# Mutations in an antibody Fv modelled against riboflavin kinase

## The starting interface

The target was riboflavin kinase from Neoptera, possibly a single domain of the protein. The structures and binding effects described here were inferred by computation, not observed in experiments.

Target sequence: MPLPHFAKGEVVQGFGRGSKELGCPTANLPMEAVNQLPDDLDTGVYYGFASVDGGEVYKMVMSIGWNPFYKNKTKSMEVHVLHEFDSDFYGKEIRIVILGYLRQEKNFNSLESLIDAIKDDINQAREKLDAANYISYKTNSYFCSS

Starting antibody Fv: VH: QVQLQESGPGLVAPSQSLSITCTVSGFSLKYDDVNWVRQPPGKGLEWLGMILYGGDTFYNSALKSRLSISKDNSKSQVFLKMNSLHTDDTARYYCARPLYGFSGYWGQGTTVTVSS VL: DIVLTQSPASLSASVGETVTITCRASGNVDFLLAWYQQKQGKSPQLLVYYVNRLADGVPSRFSGSGSGTQYSLKINSLQPDDFGSYYCQHFDEEATFGGGTKLEIK

Predicted structure:
Amino acid sequence: MPLPHFAKGEVVQGFGRGSKELGCPTANLPMEAVNQLPDDLDTGVYYGFASVDGGEVYKMVMSIGWNPFYKNKTKSMEVHVLHEFDSDFYGKEIRIVILGYLRQEKNFNSLESLIDAIKDDINQAREKLDAANYISYKTNSYFCSS
Amino acid sequence: QVQLQESGPGLVAPSQSLSITCTVSGFSLKYDDVNWVRQPPGKGLEWLGMILYGGDTFYNSALKSRLSISKDNSKSQVFLKMNSLHTDDTARYYCARPLYGFSGYWGQGTTVTVSS
Amino acid sequence: DIVLTQSPASLSASVGETVTITCRASGNVDFLLAWYQQKQGKSPQLLVYYVNRLADGVPSRFSGSGSGTQYSLKINSLQPDDFGSYYCQHFDEEATFGGGTKLEIK
Repeated sequence: MPLPHFAKGEVVQGFGRGSKELGCPTANLPMEAVNQLPDDLDTGVYYGFASVDGGEVYKMVMSIGWNPFYKNKTKSMEVHVLHEFDSDFYGKEIRIVILGYLRQEKNFNSLESLIDAIKDDINQAREKLDAANYISYKTNSYFCSS
Repeated sequence: QVQLQESGPGLVAPSQSLSITCTVSGFSLKYDDVNWVRQPPGKGLEWLGMILYGGDTFYNSALKSRLSISKDNSKSQVFLKMNSLHTDDTARYYCARPLYGFSGYWGQGTTVTVSS
Repeated sequence: DIVLTQSPASLSASVGETVTITCRASGNVDFLLAWYQQKQGKSPQLLVYYVNRLADGVPSRFSGSGSGTQYSLKINSLQPDDFGSYYCQHFDEEATFGGGTKLEIK
């Protein structure tokens, strides 16, 4: 079974999709983390938990897909941490656990439809991550390393 | 803040190689990609290629056999090399940093003339 | 490979007029389309991204629109500073520019 999946890496810049313009900070994981994805973990939208720089563990929504700039060449792991940070976190370490699958990847013909889909994903993830069997992952030892 | 500056040879003979250096400041090549674009005199913009923050490169398929992009993160420099020059390669050459996936920050460009 | 065809190739207009420049794509580009402005002798500048989002500092008299394969840049109440060349751009695996539209004062 490909889930749960744990990953970490130094946050890198994404291609303009989830930043402050979308009202939700995003973190792209580096290629090393992408290369370690299980082969049977399909593209799509997922949910789980994340911690930045060893900080508090927050809910997250993540997409696994093709980099929108480099379709068919490079996969991406783009994490939307469900917390407002004071600043961007490029260069900071993020640790995640991927717990569940929300939906398959969609194509969008407008920025507005992308934003609406992301908001819906966030709402669903918040509900699903309140389940008792998922909450226990917030204290997983994977988040306790610096 | 964010700045890019191209430095190139000015004049180059046909069949020779072109080397242009893009020196950047106000951001780190460890975390950001760089695009290369050229513009022949009186003509439009042509994307040449890019180097991702992680080092992977992508090129305009029509020019790929002649192009090489590399970088040195510690020197804040990106290098464009083009082999087997033709007079058609006469252009102003730009490096640019993405903003929202598009080229949001541009250098001033450097003119390269390919002539005997 | 996506090809972007801009029309018109050149356009003459007076200060105060409203103009529209079009960009037709050979295939679906979704929302991954931008517009650049280039004034004579200067570097290009990002004007509009994601079809209809204005880059910082761009006046609201500029607007972008479109979907699928057909896109437009509209400039209301032309100012003297708006004359120059305009390029649309799409990216996928490669970035592609349109051929440009030169906007000249009448």

Numbering is sequential along each chain rather than following an antibody scheme.

In the starting model, heavy-chain K30, Y31 and D32 met target E10, G91 and Q13. Heavy-chain Y53 lay against target V12, and heavy-chain M50 and F58 against target F69 and Y70. Light-chain F31, Y50 and R53 gathered around target L111, with R53 also forming a salt bridge to target E112.

## CDR-H3 and the flanking aromatics

The first candidate carried heavy-chain Y100L, replacing a CDR-H3 tyrosine that rested against target E21. It came out behind the starting design in the prediction. No reliable pose emerged, so the cause was unclear, although leucine lacks tyrosine's broad ring and polar tip.

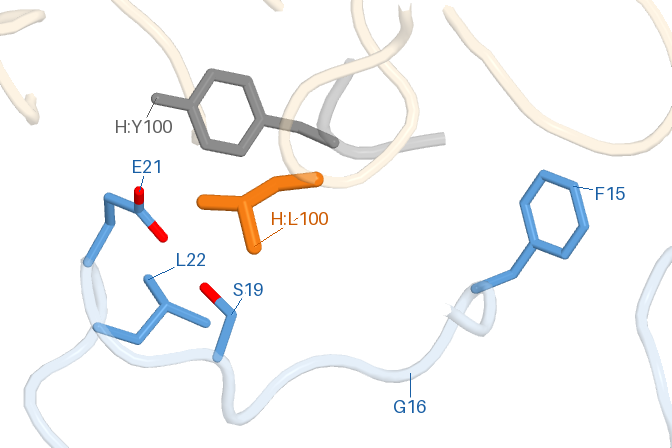
Heavy-chain Y100L near target F15, G16, E21 and L22, with the old side chain gray, the new one orange and target residues blue. The close-ups each come from a single predicted structure, whose polar contacts are dashed; the text follows the consensus of the predictions, so the two can differ.

The next candidate combined heavy-chain Y53R, at a contact with target V12, and light-chain F31L, at a contact with target F108, S110, L111 and L114. By the model, it was less likely to bind, and its placement was uncertain. Both mutations removed rings from largely nonpolar contacts, and either could have been responsible.

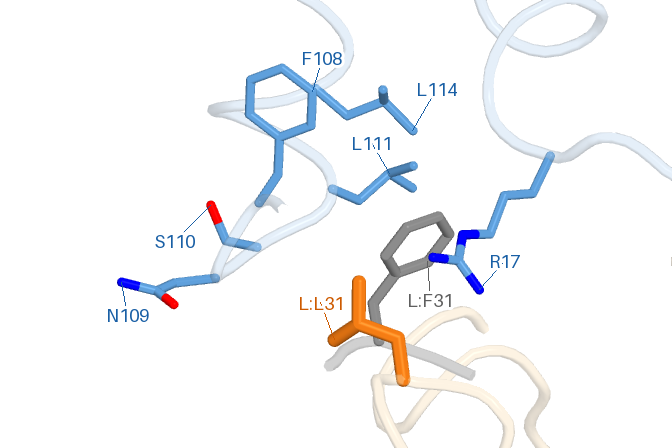
Light-chain F31L beside target F108, S110, L111 and L114.

## CDR-H1 beside the target's Q13 loop

Heavy-chain D33I replaced an aspartate with no consistent target contact. This candidate was predicted to bind more tightly and became the running best. The isoleucine packed against target Q13, and heavy-chain Y31 gained a backbone-to-backbone hydrogen bond with that residue. Light-chain F31 and Y50 reached target R17, while light-chain D30 lost target F108. Exchanging a charge for a nonpolar side chain probably let the target loop settle closer.

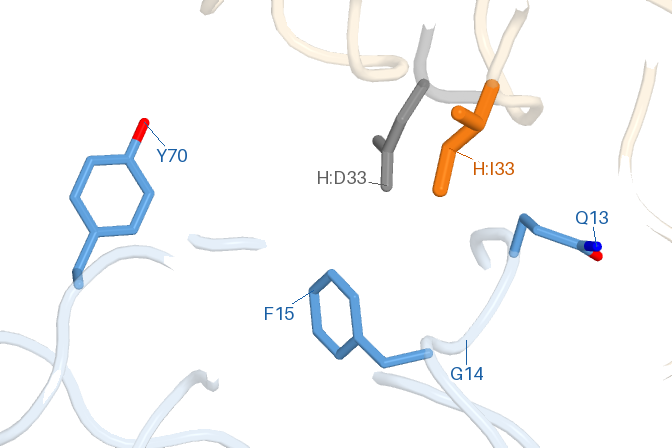
Heavy-chain D33I beside target Q13, G14 and F15.

## CDR-L2 and the target's charged residues

Light-chain N52H changed a residue that only grazed target E112. The mutation was expected to hurt. Histidine packed against E112 and hydrogen-bonded to it, but light-chain R53 lost its salt bridge to the same glutamate, and light-chain F31 lost target R17. The new bond apparently displaced more valuable interactions.

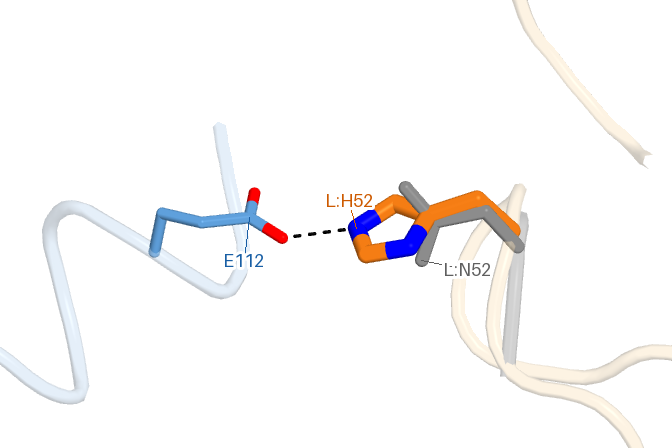
Light-chain N52H beside target E112.

Light-chain N52T, at the same marginal contact, was then paired with light-chain D56G, which removed a salt bridge to target K20. Predicted binding was much weaker, and the model found no dependable pose. Losing the charge pair was a plausible cause, but neither mutation was tested alone.

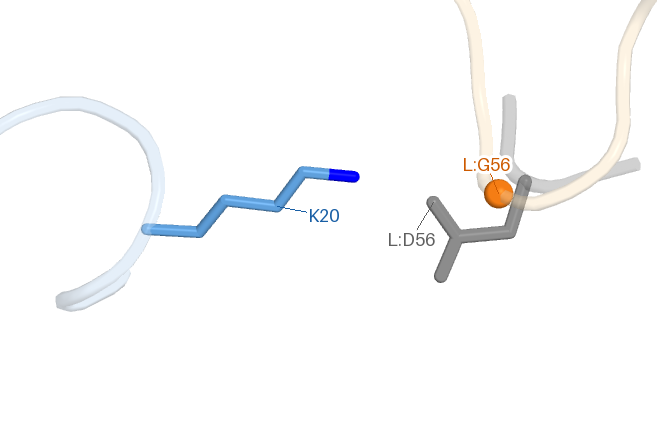
Light-chain D56G beside target K20.

## Aromatic residues across both chains

Heavy-chain Y31L and Y53V were made together. Y31 had hydrogen-bonded to target E10 and Q13 and packed against E10, V12, Y90 and G91, while Y53 had rested on target V12. The candidate fell behind the running best in the prediction. L31 kept the Q13 backbone bond and the Y90 and G91 contacts but lost E10 and V12, and V53 scarcely reached V12. Heavy-chain D32 gained packing on target Q13, but heavy-chain K30 lost its salt bridge to target E10. The smaller side chains probably covered this surface less well.

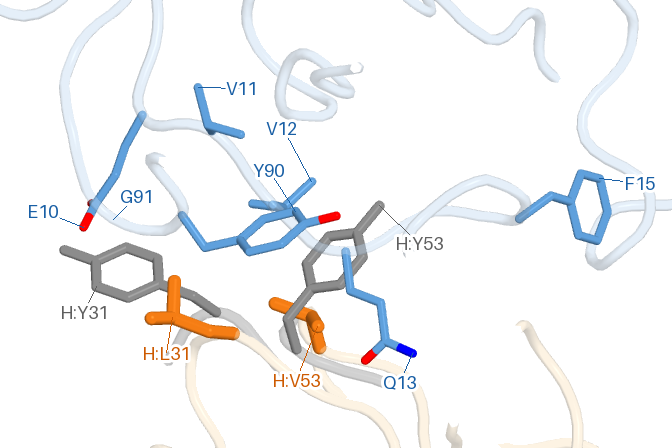
Heavy-chain Y31L and Y53V near target E10, V12, Q13, Y90 and G91.

Light-chain F31N replaced the ring lying against target R17, S110, L111 and L114. The model rated this candidate far less likely to bind and could not place it reliably. A small polar amide was presumably a poor partner for the target's leucines.

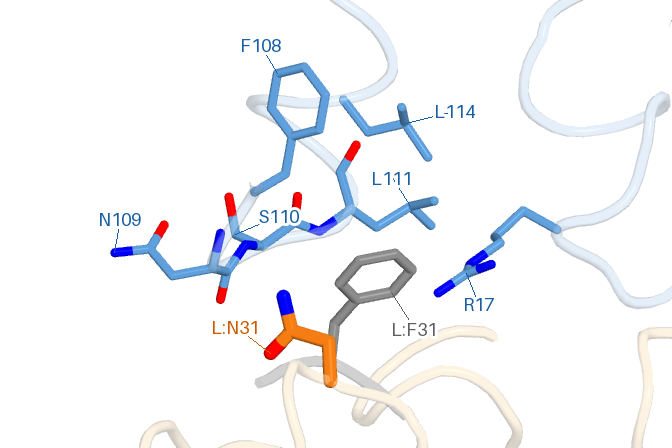
Light-chain F31N, laid onto the earlier design's pose, near target R17, S110, L111 and L114.

Light-chain D30Y altered a contact with target N109, and the accompanying light-chain Y49D removed a framework hydrogen bond to target E21. The prediction was essentially unchanged, and the running best stood. Y30 only brushed target F108 and N109, D49 made no lasting contact, and light-chain R53 lost its bridge to target E112. Gains may have offset these losses: heavy-chain D32 hydrogen-bonded to target Q13, heavy-chain Y100 met target G16, and light-chain F31 met target N109.

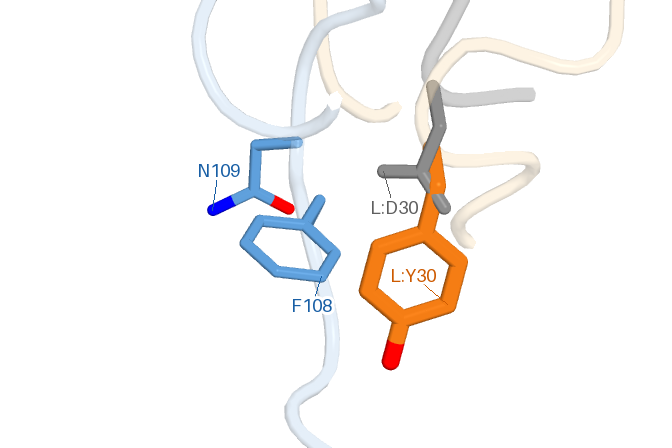
Light-chain D30Y beside target F108 and N109.

Heavy-chain Y53R was next tested alone, again replacing the ring on target V12. It was predicted to bind much more weakly, with no trustworthy pose. This isolated the mutation's cost and suggested that a flexible, charged side chain could not substitute for the ring on this nonpolar patch.

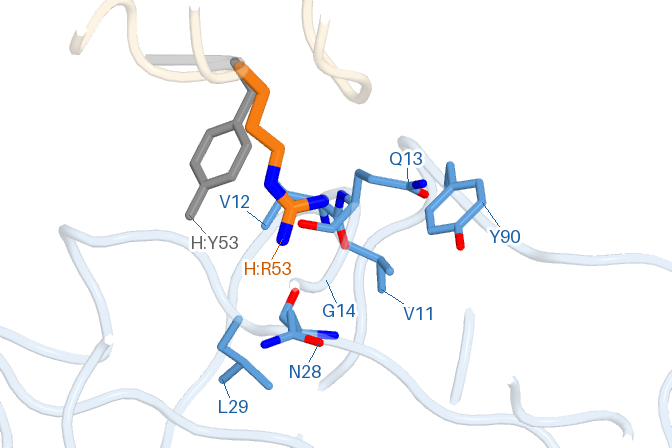
Heavy-chain Y53R, laid onto the earlier design's pose, near target V11, V12, Q13 and Y90.

Another candidate joined heavy-chain Y100T with light-chain F31L. Y100 now lay against target K20, and F31 against target R17, S110, L111 and L114. The pair came out far behind in the prediction, and the pose was unresolved. Losing either ring could have mattered, consistent with the earlier Y100L and F31N results.

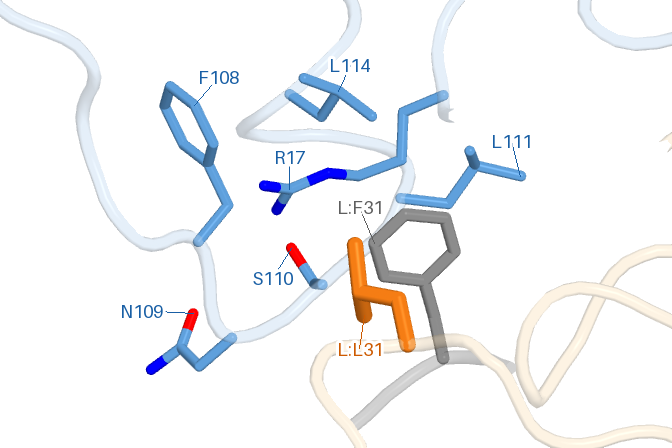
Light-chain F31L near target R17, S110, L111 and L114.

## The heavy-chain loops around target Q13 and Y70

Heavy-chain D32F replaced an aspartate that made only glancing contact with target Q13. By the model, this candidate was far more likely to bind, and it became the running best. F32 packed against target Q13 and Y90. Heavy-chain I33 gained a backbone hydrogen bond to Q13, while heavy-chain Y53 reached target P30 and hydrogen-bonded to the backbone of target M31. The ring probably filled space the aspartate had left open, seating the neighbouring residues more firmly.

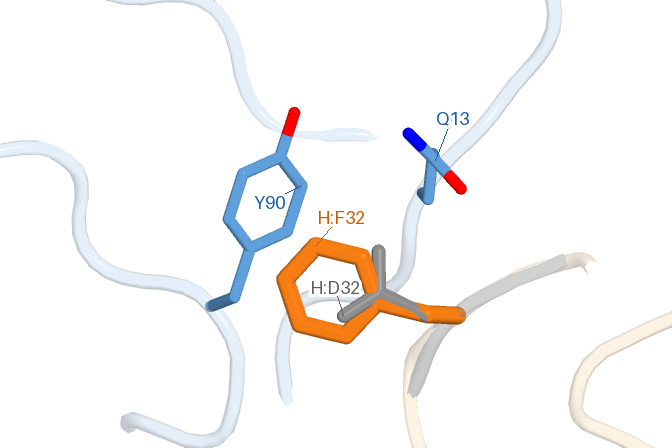
Heavy-chain D32F beside target Q13 and Y90.

Heavy-chain G54N and P98A followed together. G54 had no stable target contact, and P98 hydrogen-bonded to target Q13 through its backbone. The pair was expected to help and was carried into the running best. N54 added a hydrogen bond to target Y70 and A98 preserved the Q13 bond, though light-chain Y50 lost target R17. Either the new bond or a less constrained CDR-H3 could have contributed.

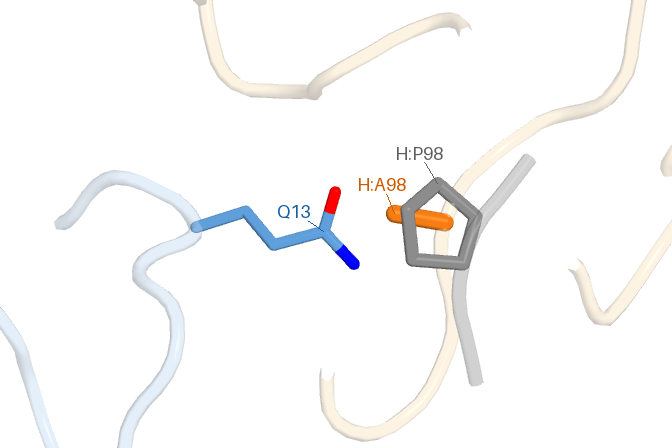
Heavy-chain P98A beside target Q13.

Heavy-chain Y31N was combined with light-chain D30E. Y31 had packed against target E10 and G91 and hydrogen-bonded to E10 and Q13, while D30 had touched target N109. The candidate was predicted to bind more weakly. N31 retained hydrogen bonds to E10 and Q13 and added another to the target V11 backbone, but lost the ring's packing. E30 merely skimmed target F108 and N109. Reduced packing at either site may have outweighed the extra bond.

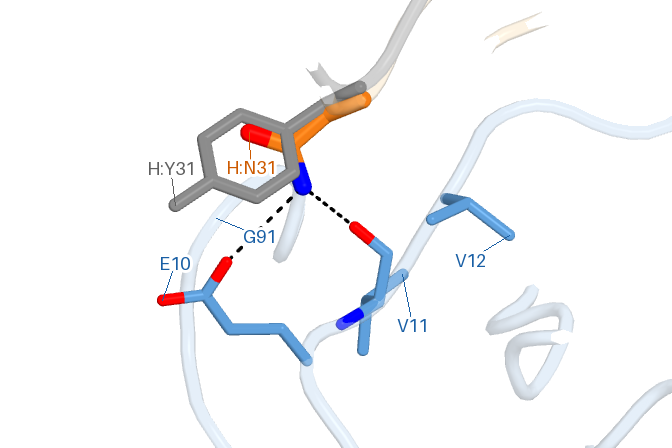
Heavy-chain Y31N near target E10, V11, V12 and G91.

Heavy-chain I33Y enlarged a residue that by now packed against target Q13 and F15 and bonded to Q13 through its backbone. It came out behind in the prediction. Y33 kept the Q13 interactions, but both it and heavy-chain M50 lost contact with target F15. The ring was probably too bulky for the site.

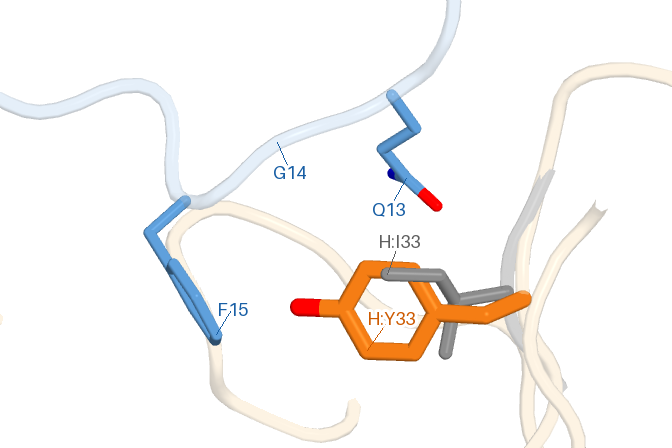
Heavy-chain I33Y beside target Q13, G14 and F15.

## What the predictions favored

The overall best design carried heavy-chain D32F, D33I, G54N and P98A, with the light chain unchanged. It came out far ahead of the start in the prediction, with a confidently modelled interface.

Final antibody Fv: VH: QVQLQESGPGLVAPSQSLSITCTVSGFSLKYFIVNWVRQPPGKGLEWLGMILYNGDTFYNSALKSRLSISKDNSKSQVFLKMNSLHTDDTARYYCARALYGFSGYWGQGTTVTVSS VL: DIVLTQSPASLSASVGETVTITCRASGNVDFLLAWYQQKQGKSPQLLVYYVNRLADGVPSRFSGSGSGTQYSLKINSLQPDDFGSYYCQHFDEEATFGGGTKLEIK

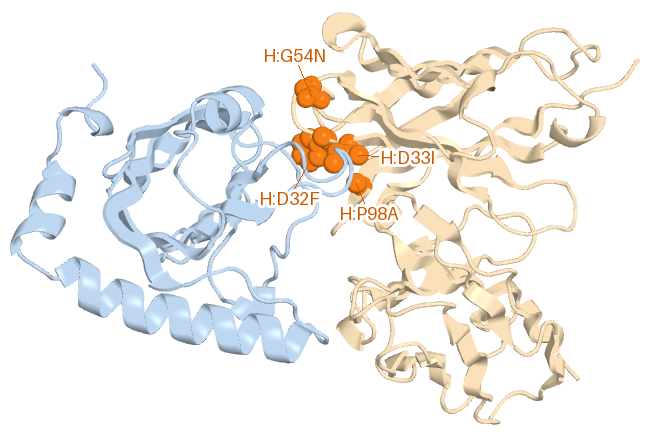
The final complex, with the target pale blue, the binder pale orange and side chains that differ from the start shown as orange spheres.

Around target Q13, F15 and Y90, the predictions favored nonpolar packing alongside backbone hydrogen bonds: phenylalanine at heavy-chain 32 and the compact isoleucine at heavy-chain 33. They also favored keeping heavy-chain Y53 on target V12, light-chain F31 on target L111 and L114, and heavy-chain Y100 near target K20 and E21.

Support was less direct for heavy-chain Y31 and N54, which were changed only in combinations, and for the salt bridges from heavy-chain K30, light-chain R53 and light-chain D56 to target E10, E112 and K20, respectively. The predictions argued against aspartate at heavy-chain 32 or 33, a bulky ring at heavy-chain 33, smaller or charged replacements for the contacting aromatics, and hydrogen bonds gained at the expense of packing or a salt bridge.